The binder covers a mostly helical surface of a TIGR03086 family protein from Actinomycetes, where methionines and aromatic rings lie among acidic side chains. It has three helices: the first runs across this surface, and the other two reach its margins.

Target: MRDVLEKAITETAAVMRGVKPDQLGLPTPCRDWDVQTLANHLLQVATALSLAGRGEPVPGELWGRELMADGWADRFESLAAPAVPAEWAGMARVGEAEMPASVVAAMLVSDAVLHGWDLARATGQEYRCDPEVAELTYRFVLETGEQGRQMGIFAAPVPVARDAALLDRALGLSGRDPRWARPLSPRG

Starting binder: MKKSEIYIKFIINYLLAAIYAIMKDGDEEEEKAVDKMFDLLFKIFRENGMDIEGLEKLYEEWQEKKKR

Backbone model:
Amino acid sequence: MRDVLEKAITETAAVMRGVKPDQLGLPTPCRDWDVQTLANHLLQVATALSLAGRGEPVPGELWGRELMADGWADRFESLAAPAVPAEWAGMARVGEAEMPASVVAAMLVSDAVLHGWDLARATGQEYRCDPEVAELTYRFVLETGEQGRQMGIFAAPVPVARDAALLDRALGLSGRDPRWARPLSPRG
Amino acid sequence: MKKSEIYIKFIINYLLAAIYAIMKDGDEEEEKAVDKMFDLLFKIFRENGMDIEGLEKLYEEWQEKKKR
């Protein structure tokens, strides 16, 4: 878990630092979210990683909290860093629920990876995903995504070739098109 | 976009992900937490006027698993 957490945090942090202020209003693969909303969500994920990694409750209101402030682009890594040495054993509290800490870690890592990719695509950056991180993300999305779709909560899967990279397969299962591109500006 | 709608969707996603993971490969302590997770999901669905039919079906599947 430690190596996977560190790698996911590092790649997502690189994308966060690459976002320019004039990109905050741009659309993302998440139809209802602009770059600013997505960046704020990633700060919430980093905060949740830190809290849960230290054995502290993740408050339910975190997911509605505004965390965007000056220096936000550099803050993701420092907010998430306390999670790297964590054991992720036993139970963790998220909102009013207790959940296995290992499941919370897998959820938070997968969320950081998928939304890190959304942010990279929206801002013209590459999301570089270590194979081990991609495998954890793929397995998590595979095992949990079908049920969310049956509930009408998740988007339909996007078809992806069976020999595609694991991240692309995870993206497709999550309802993301790996070929998504921000609409081009008019050619000058 | 409304922040409360974003918050509700993330909480639902996390609760469902945890329930499915525990149903697949949870230990006895983890399984004890599942009923509370369903209580929270039903509360959220009712408070937001969401269709509970799919959630009720999942709850029945959980109850059948517990009997084994």

Nothing here is measured: all structures and effects on binding are computed. Each candidate is made from the best design so far, the reference, and compared with it.

## Candidate 1: position 18

Ala18Leu enlarges a first-helix residue that rests against the target's Met99. The result is predicted to be a poorer binder than the reference. No reliable pose emerges; perhaps the space beside Met99 is too tight for leucine.

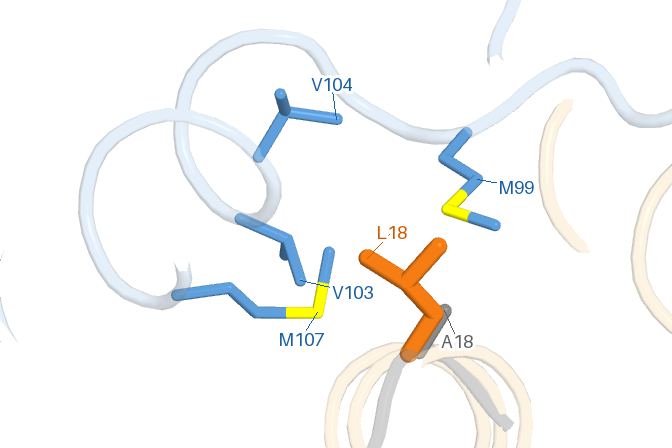
Ala18Leu, laid onto the earlier design's pose near target Met99, Val103 and Met107, with the old side chain gray, the new one orange and target residues blue. The close-ups each come from a single predicted structure, whose polar contacts are dashed; the text counts only contacts that most of the models share.

## Candidate 2: positions 18 and 43

Ala18Phe puts a ring at the same Met99 contact, while Lys43Glu reverses a second-helix charge that grazes the target's Glu96. The predicted effect on binding is unfavorable, and the placement is uncertain. Crowding would fit both substitutions at 18, though repulsion from Glu96 could also contribute.

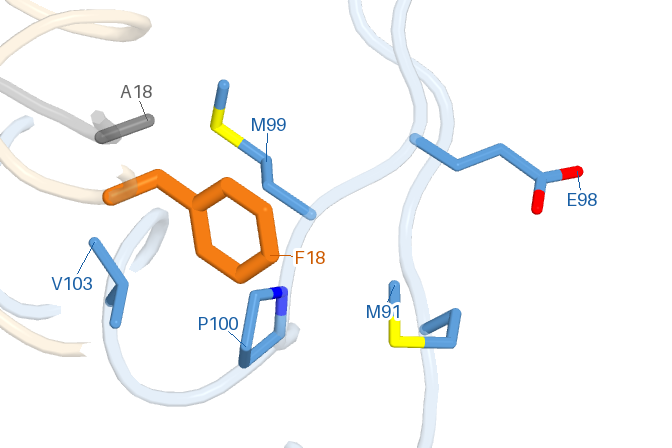
Ala18Phe near target Met99, Pro100 and Val103.

## Candidate 3: position 17

Ala17Leu replaces a small residue lying against the target's Met107, Phe140 and Thr144. The computed verdict is a loss. With no dependable pose, I can only suggest that leucine fits badly among its present neighbours.

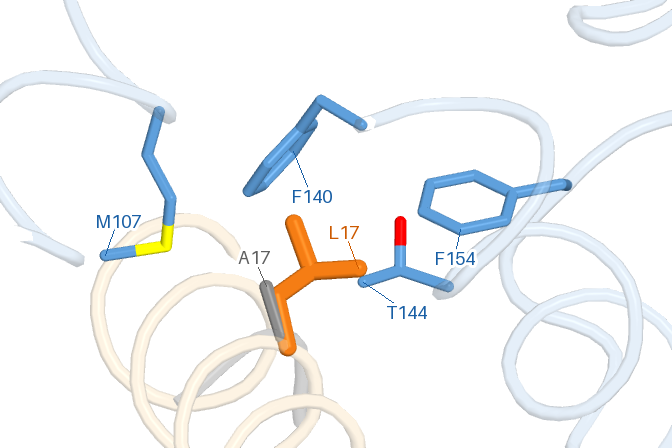
Ala17Leu among target Met107, Phe140, Thr144 and Phe154.

## Candidate 4: position 1

Met1Tyr changes the binder's first residue, which leans on the target's Asp32 and Trp33. Predicted affinity stays about the same, so the edit is not kept. The tyrosine cannot be placed with confidence, but a chain end may well be forgiving.

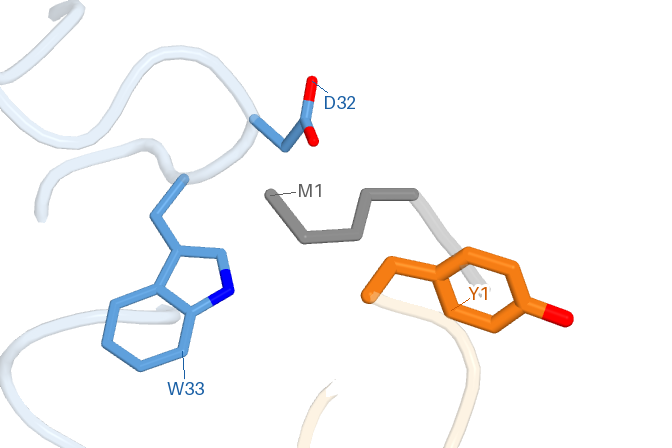
Met1Tyr beside target Asp32 and Trp33.

## Candidate 5: positions 9 and 40

Lys9Met alters a residue with no consistent target contact, and Leu40Phe one that lies against the target's Glu96 and Ala97. Together they weaken predicted binding. The pose is unresolved, leaving both the lost charge and the bulkier ring as suspects.

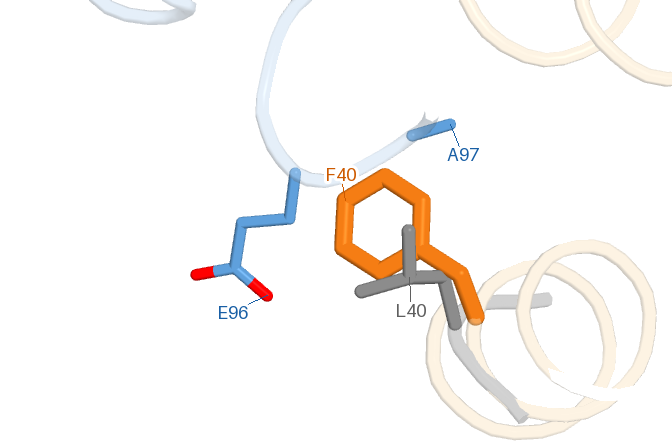
Leu40Phe beside target Glu96 and Ala97.

## Candidate 6: positions 3 and 55

Lys3Gln neutralizes the partner in a salt bridge with the target's Glu66. Leu55His changes a third-helix residue touching the target's Met151. This candidate is predicted to bind less well than the reference. It has no trustworthy pose, but losing either an ion pair or a nonpolar contact could be costly.

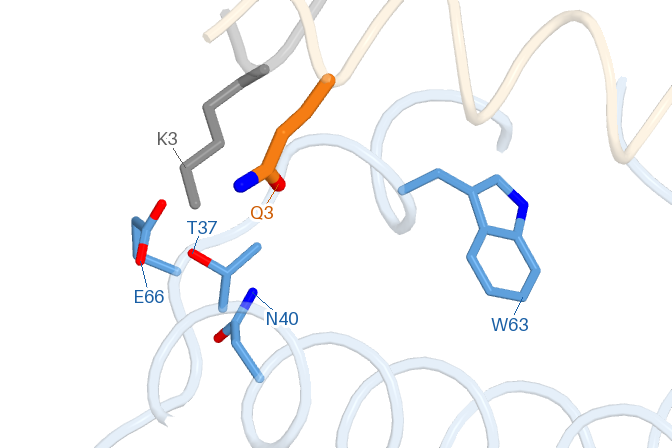
Lys3Gln near target Trp63 and Glu66.

## Candidate 7: position 11

Ile11Glu introduces a charge in the first helix, where isoleucine has no persistent contact with the target. The predicted effect is strongly favorable, and this becomes the reference. Glutamate makes no lasting contact either, so the interface does not explain the gain. It may act within the binder, by favoring the helix or pairing with nearby lysines.

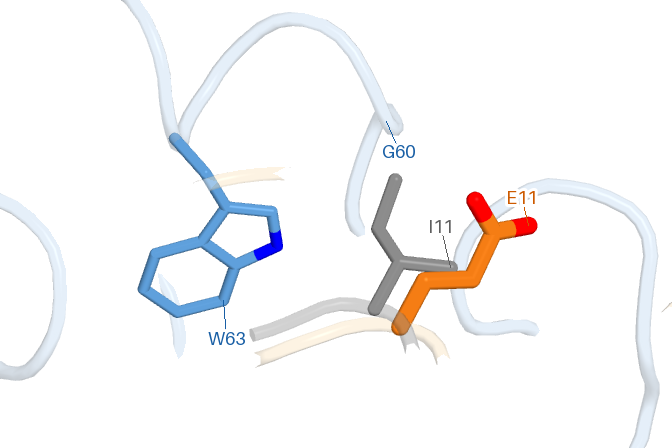
Ile11Glu with target Gly60 and Trp63.

## Candidate 8: positions 13 and 33

Asn13Gly removes a side chain that meets the target's Phe154, and Ala33Tyr enlarges one that just reaches its Met91 and Glu98. The pair comes out as a predicted loss. The binder's Tyr33 lies against both residues and hydrogen-bonds to Glu98, but Gly13 only brushes the target. Lost packing and glycine's poor helix propensity may outweigh the new contacts.

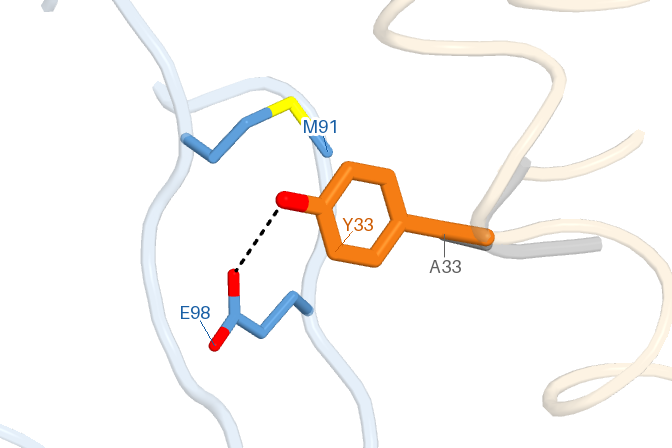
Ala33Tyr beside target Met91 and Glu98.

## Candidate 9: positions 2, 10, 16 and 36

This candidate combines Lys2Pro, Phe10Trp, Leu16Ile and Lys36Arg. On the target, the old residues respectively touch Asp32, sit against His41 and Asp111, contact Met151, and skim Glu96. Modelled affinity is lower. Pro2 lets go of Asp32, while Trp10 adds the target's Trp63, Ile16 adds its Ile153, and Arg36 stays marginal. Added contacts do not ensure a gain, and no one edit can be blamed.

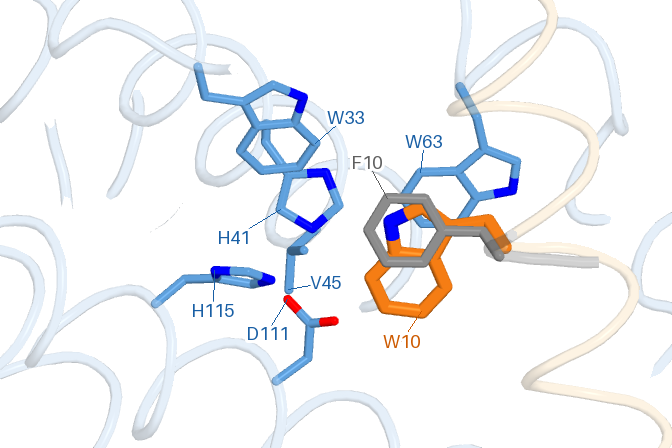
Phe10Trp near target His41, Trp63 and Asp111.

## Candidate 10: positions 3, 6, 10 and 37

Lys3Leu changes the partner of the target's Glu66, and Ile6Phe the residue on its Trp33. Phe10Leu alters the contact with its His41 and Asp111, and Met37Arg the one with its Met99. The set greatly weakens predicted binding, and no convincing pose remains. Removing a salt bridge and pushing a charge against methionine are both plausible causes.

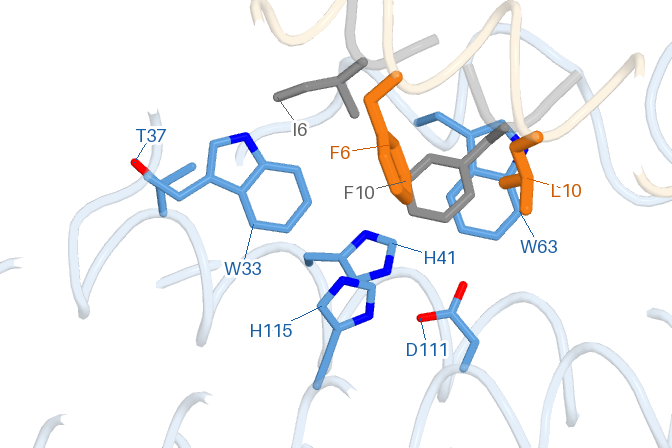
Phe10Leu and Ile6Phe near target Trp33, His41 and Asp111.

## Candidate 11: positions 16 and 24

Leu16Ala shortens a side chain resting on the target's Met151, and Lys24Glu reverses the charge paired with its Glu143. This is expected to be a much poorer binder than the reference. Ala16 scarcely reaches the target's Met151 and Ile153, and Glu24 finds no stable partner. Thinner packing and like-charge repulsion could both contribute, despite a few new contacts elsewhere.

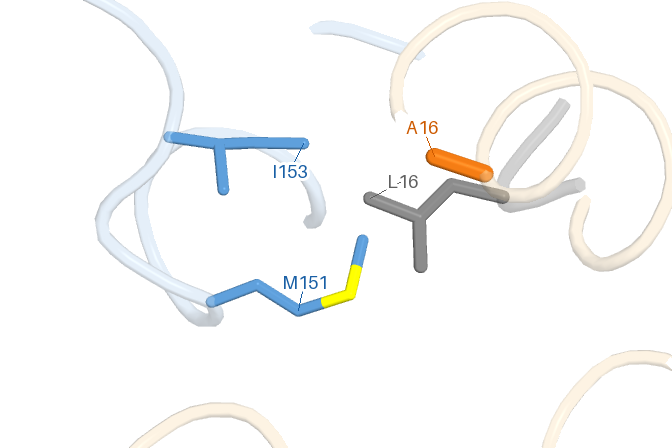
Leu16Ala beside target Met151 and Ile153.

## Candidate 12: position 22

Ile22Gln puts an amide where isoleucine meets the target's Pro100. The computed effect is strongly unfavorable. Glutamine still touches the proline, but the binder's Glu30 no longer does. Proline's ring offers an amide no hydrogen bond, so this spot probably needs a nonpolar side chain, which may also hold the binder's first two helices together.

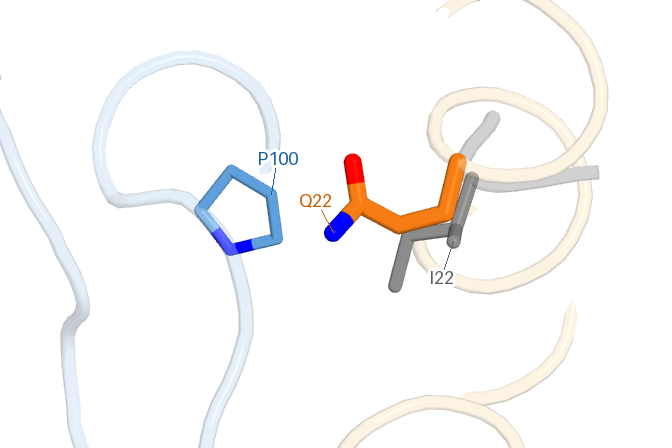
Ile22Gln against target Pro100.

## Candidate 13: positions 7, 14, 33 and 40

Tyr7Phe changes a ring on the target's Gly60 and Trp63, and Tyr14His one spanning its Trp63, Val94, Met99, Met107 and Leu108. Ala33Val lies at the fringe of its Met91 and Glu98, and Leu40Ile on its Glu96 and Ala97. The prediction is a loss. Phe7 gives up Gly60, Val33 makes fuller contact, and Ile40 keeps its partners. His14 retains only Met107, making it my main suspect, though it is not tested alone.

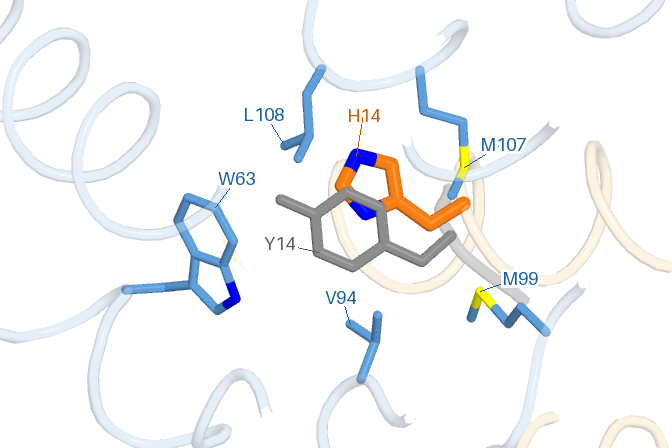
Tyr14His among target Trp63, Val94, Met99, Met107 and Leu108.

## Candidate 14: position 16

Leu16Gln makes the binder's contact with the target's Met151 polar. Predicted affinity is higher, and this is the new reference. Gln16 stays on Met151 and hydrogen-bonds to the target's Gln147 through both side chain and backbone, while the backbone of the binder's Gly54 bonds to the target's Gln150. Glutamine seems to suit this boundary, being long enough to pack and polar at its tip.

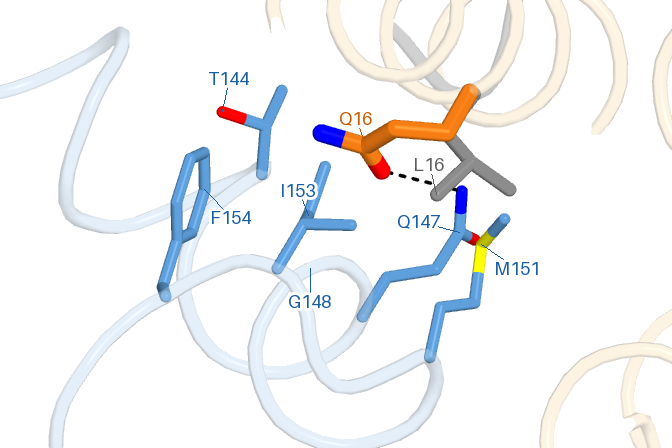
Leu16Gln near target Thr144, Gln147 and Met151.

## Candidate 15: position 58

Leu58Asn changes a third-helix residue lying against the target's Gln147. It sharply weakens modelled binding. Asn58 hydrogen-bonds to the backbone of Gln147 and to the target's Gln150, but the binder's Gln16 loses its bonds to Gln147, and its Lys36 loses a salt bridge with the target's Glu96. The new bonds apparently cannot repay these losses and the removal of leucine's nonpolar bulk.

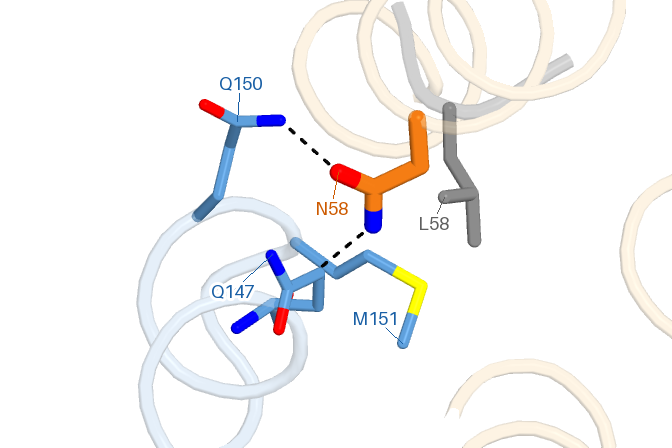
Leu58Asn beside target Gln147, Gln150 and Met151.

## Candidate 16: positions 7 and 20

Tyr7Arg replaces the ring on the target's Trp63, and Tyr20Ile the ring across its Glu143, Thr144 and Gln147. This is predicted to be a better binder, and it takes over as the reference. Arg7 keeps Trp63, and Ile20 keeps Thr144 and Gln147. Arginine can lie along an indole and suits an acidic neighbourhood, but either edit could be responsible. Gln147 now bonds to the backbone of the binder's Gly54 instead of to Gln16, so those earlier bonds appear dispensable.

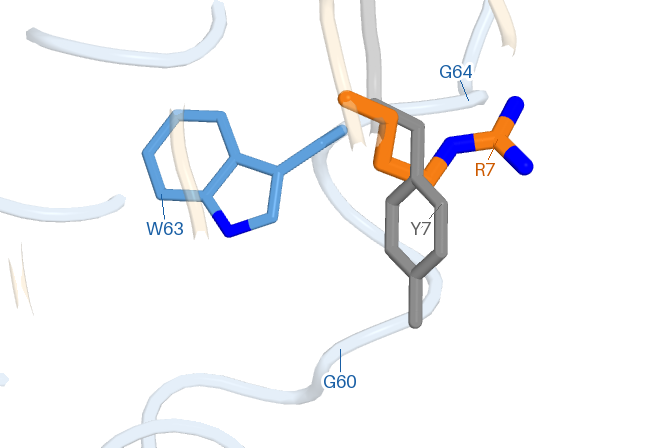
Tyr7Arg near target Gly60, Trp63 and Gly64.

## Candidate 17: positions 10 and 40

Phe10Ile trims a ring touching the target's His41, Trp63, Met107 and Asp111, while Leu40Ile reshapes the contact with its Glu96 and Ala97. The predicted effect is roughly neutral, and the reference stands. Ile10 holds only His41 and Trp63, and Ile40 keeps both partners. The binder's Tyr14 trades the target's Val94 and Met99 for Trp63 and Leu108, which may compensate for the smaller residue at 10.

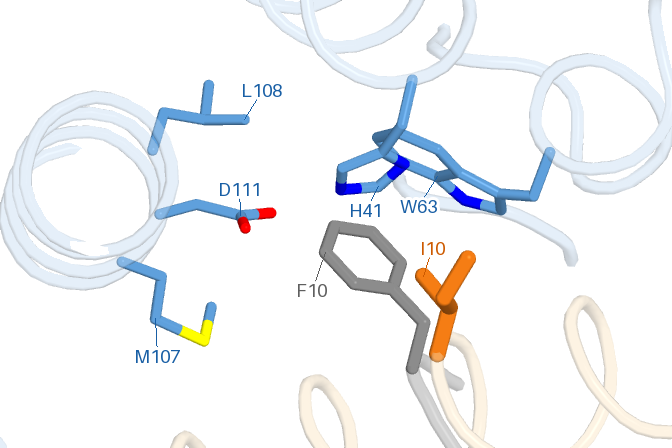
Phe10Ile among target His41, Trp63, Met107 and Asp111.

## Candidate 18: positions 6, 10, 13 and 17

Ile6Arg changes the residue on the target's Trp33, and Phe10Ile again replaces the ring by its His41, Trp63, Met107 and Asp111. Asn13Lys alters the contact with its Ile153 and Phe154, and Ala17Leu the one with its Phe140. The computed verdict is a gain, and all four are carried forward.

The pose shifts. Arg6 spans the target's Trp33 and Thr37, and Ile10 its Trp33, His41 and Trp63. Lys13 forms a salt bridge with Asp111, while Leu17 nestles against the target's Phe140, Thr144, Ile153 and Phe154. The smaller Ile10 may open Asp111 to lysine, and the shift may make room for a leucine that was unfavorable alone in the starting binder. None of the four can be credited separately.

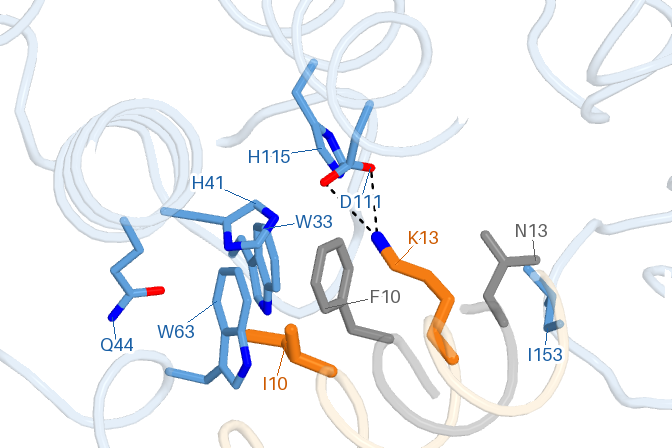
Phe10Ile and Asn13Lys near target His41, Trp63, Asp111 and Ile153.

## What the target wants

Candidate 18 is the best design overall, predicted to bind far better than the start and with a confidently modelled interface. It carries Ile6Arg, Tyr7Arg, Phe10Ile, Ile11Glu, Asn13Lys, Leu16Gln, Ala17Leu and Tyr20Ile.

Final binder: MKKSERRIKIEIKYLQLAIIAIMKDGDEEEEKAVDKMFDLLFKIFRENGMDIEGLEKLYEEWQEKKKR

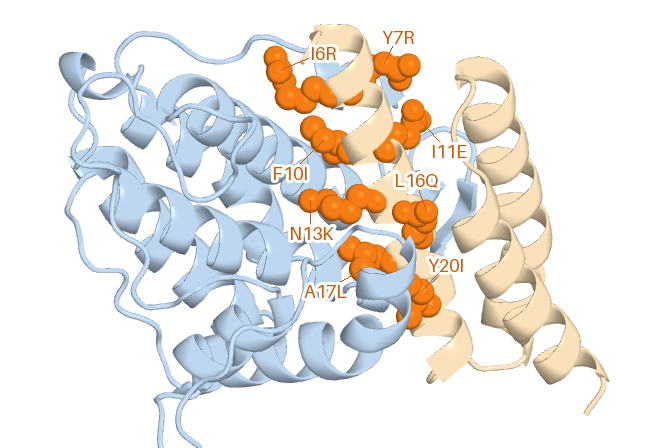
The final complex, with the target pale blue, the binder pale orange and side chains that differ from the start as orange spheres.

The predictions favor an interface carried by the binder's first helix. Near its start, long basic side chains at 3, 6 and 7 lie along the target's Glu66, Trp33 and Trp63. In the middle, a compact hydrophobic residue at 10 accompanies Lys13 and Tyr14, both of which bond to the target's Asp111. Further along, the favored residues are glutamine at 16 against the target's Met151, alanine at 18 against its Met99, and isoleucines at 20 and 22 against its Thr144 and Pro100. Leucine at 17 fills the patch by the target's Phe140, but is favored only in the later setting. Glutamate at 11 helps without a steady contact.

The other helices supply nonpolar support, with Met37 and Leu40 around the target's Ala97, and Leu55 and Leu58 on its Met151. The clearest predicted penalties come from an amide at 22 or 58 and from leucine at 18. Combined edits also caution against glycine at 13, histidine at 14, alanine at 16, an acid at 24 and removing the charge at 3. On this surface, the predictions do not favor a new hydrogen bond that comes at the expense of existing packing.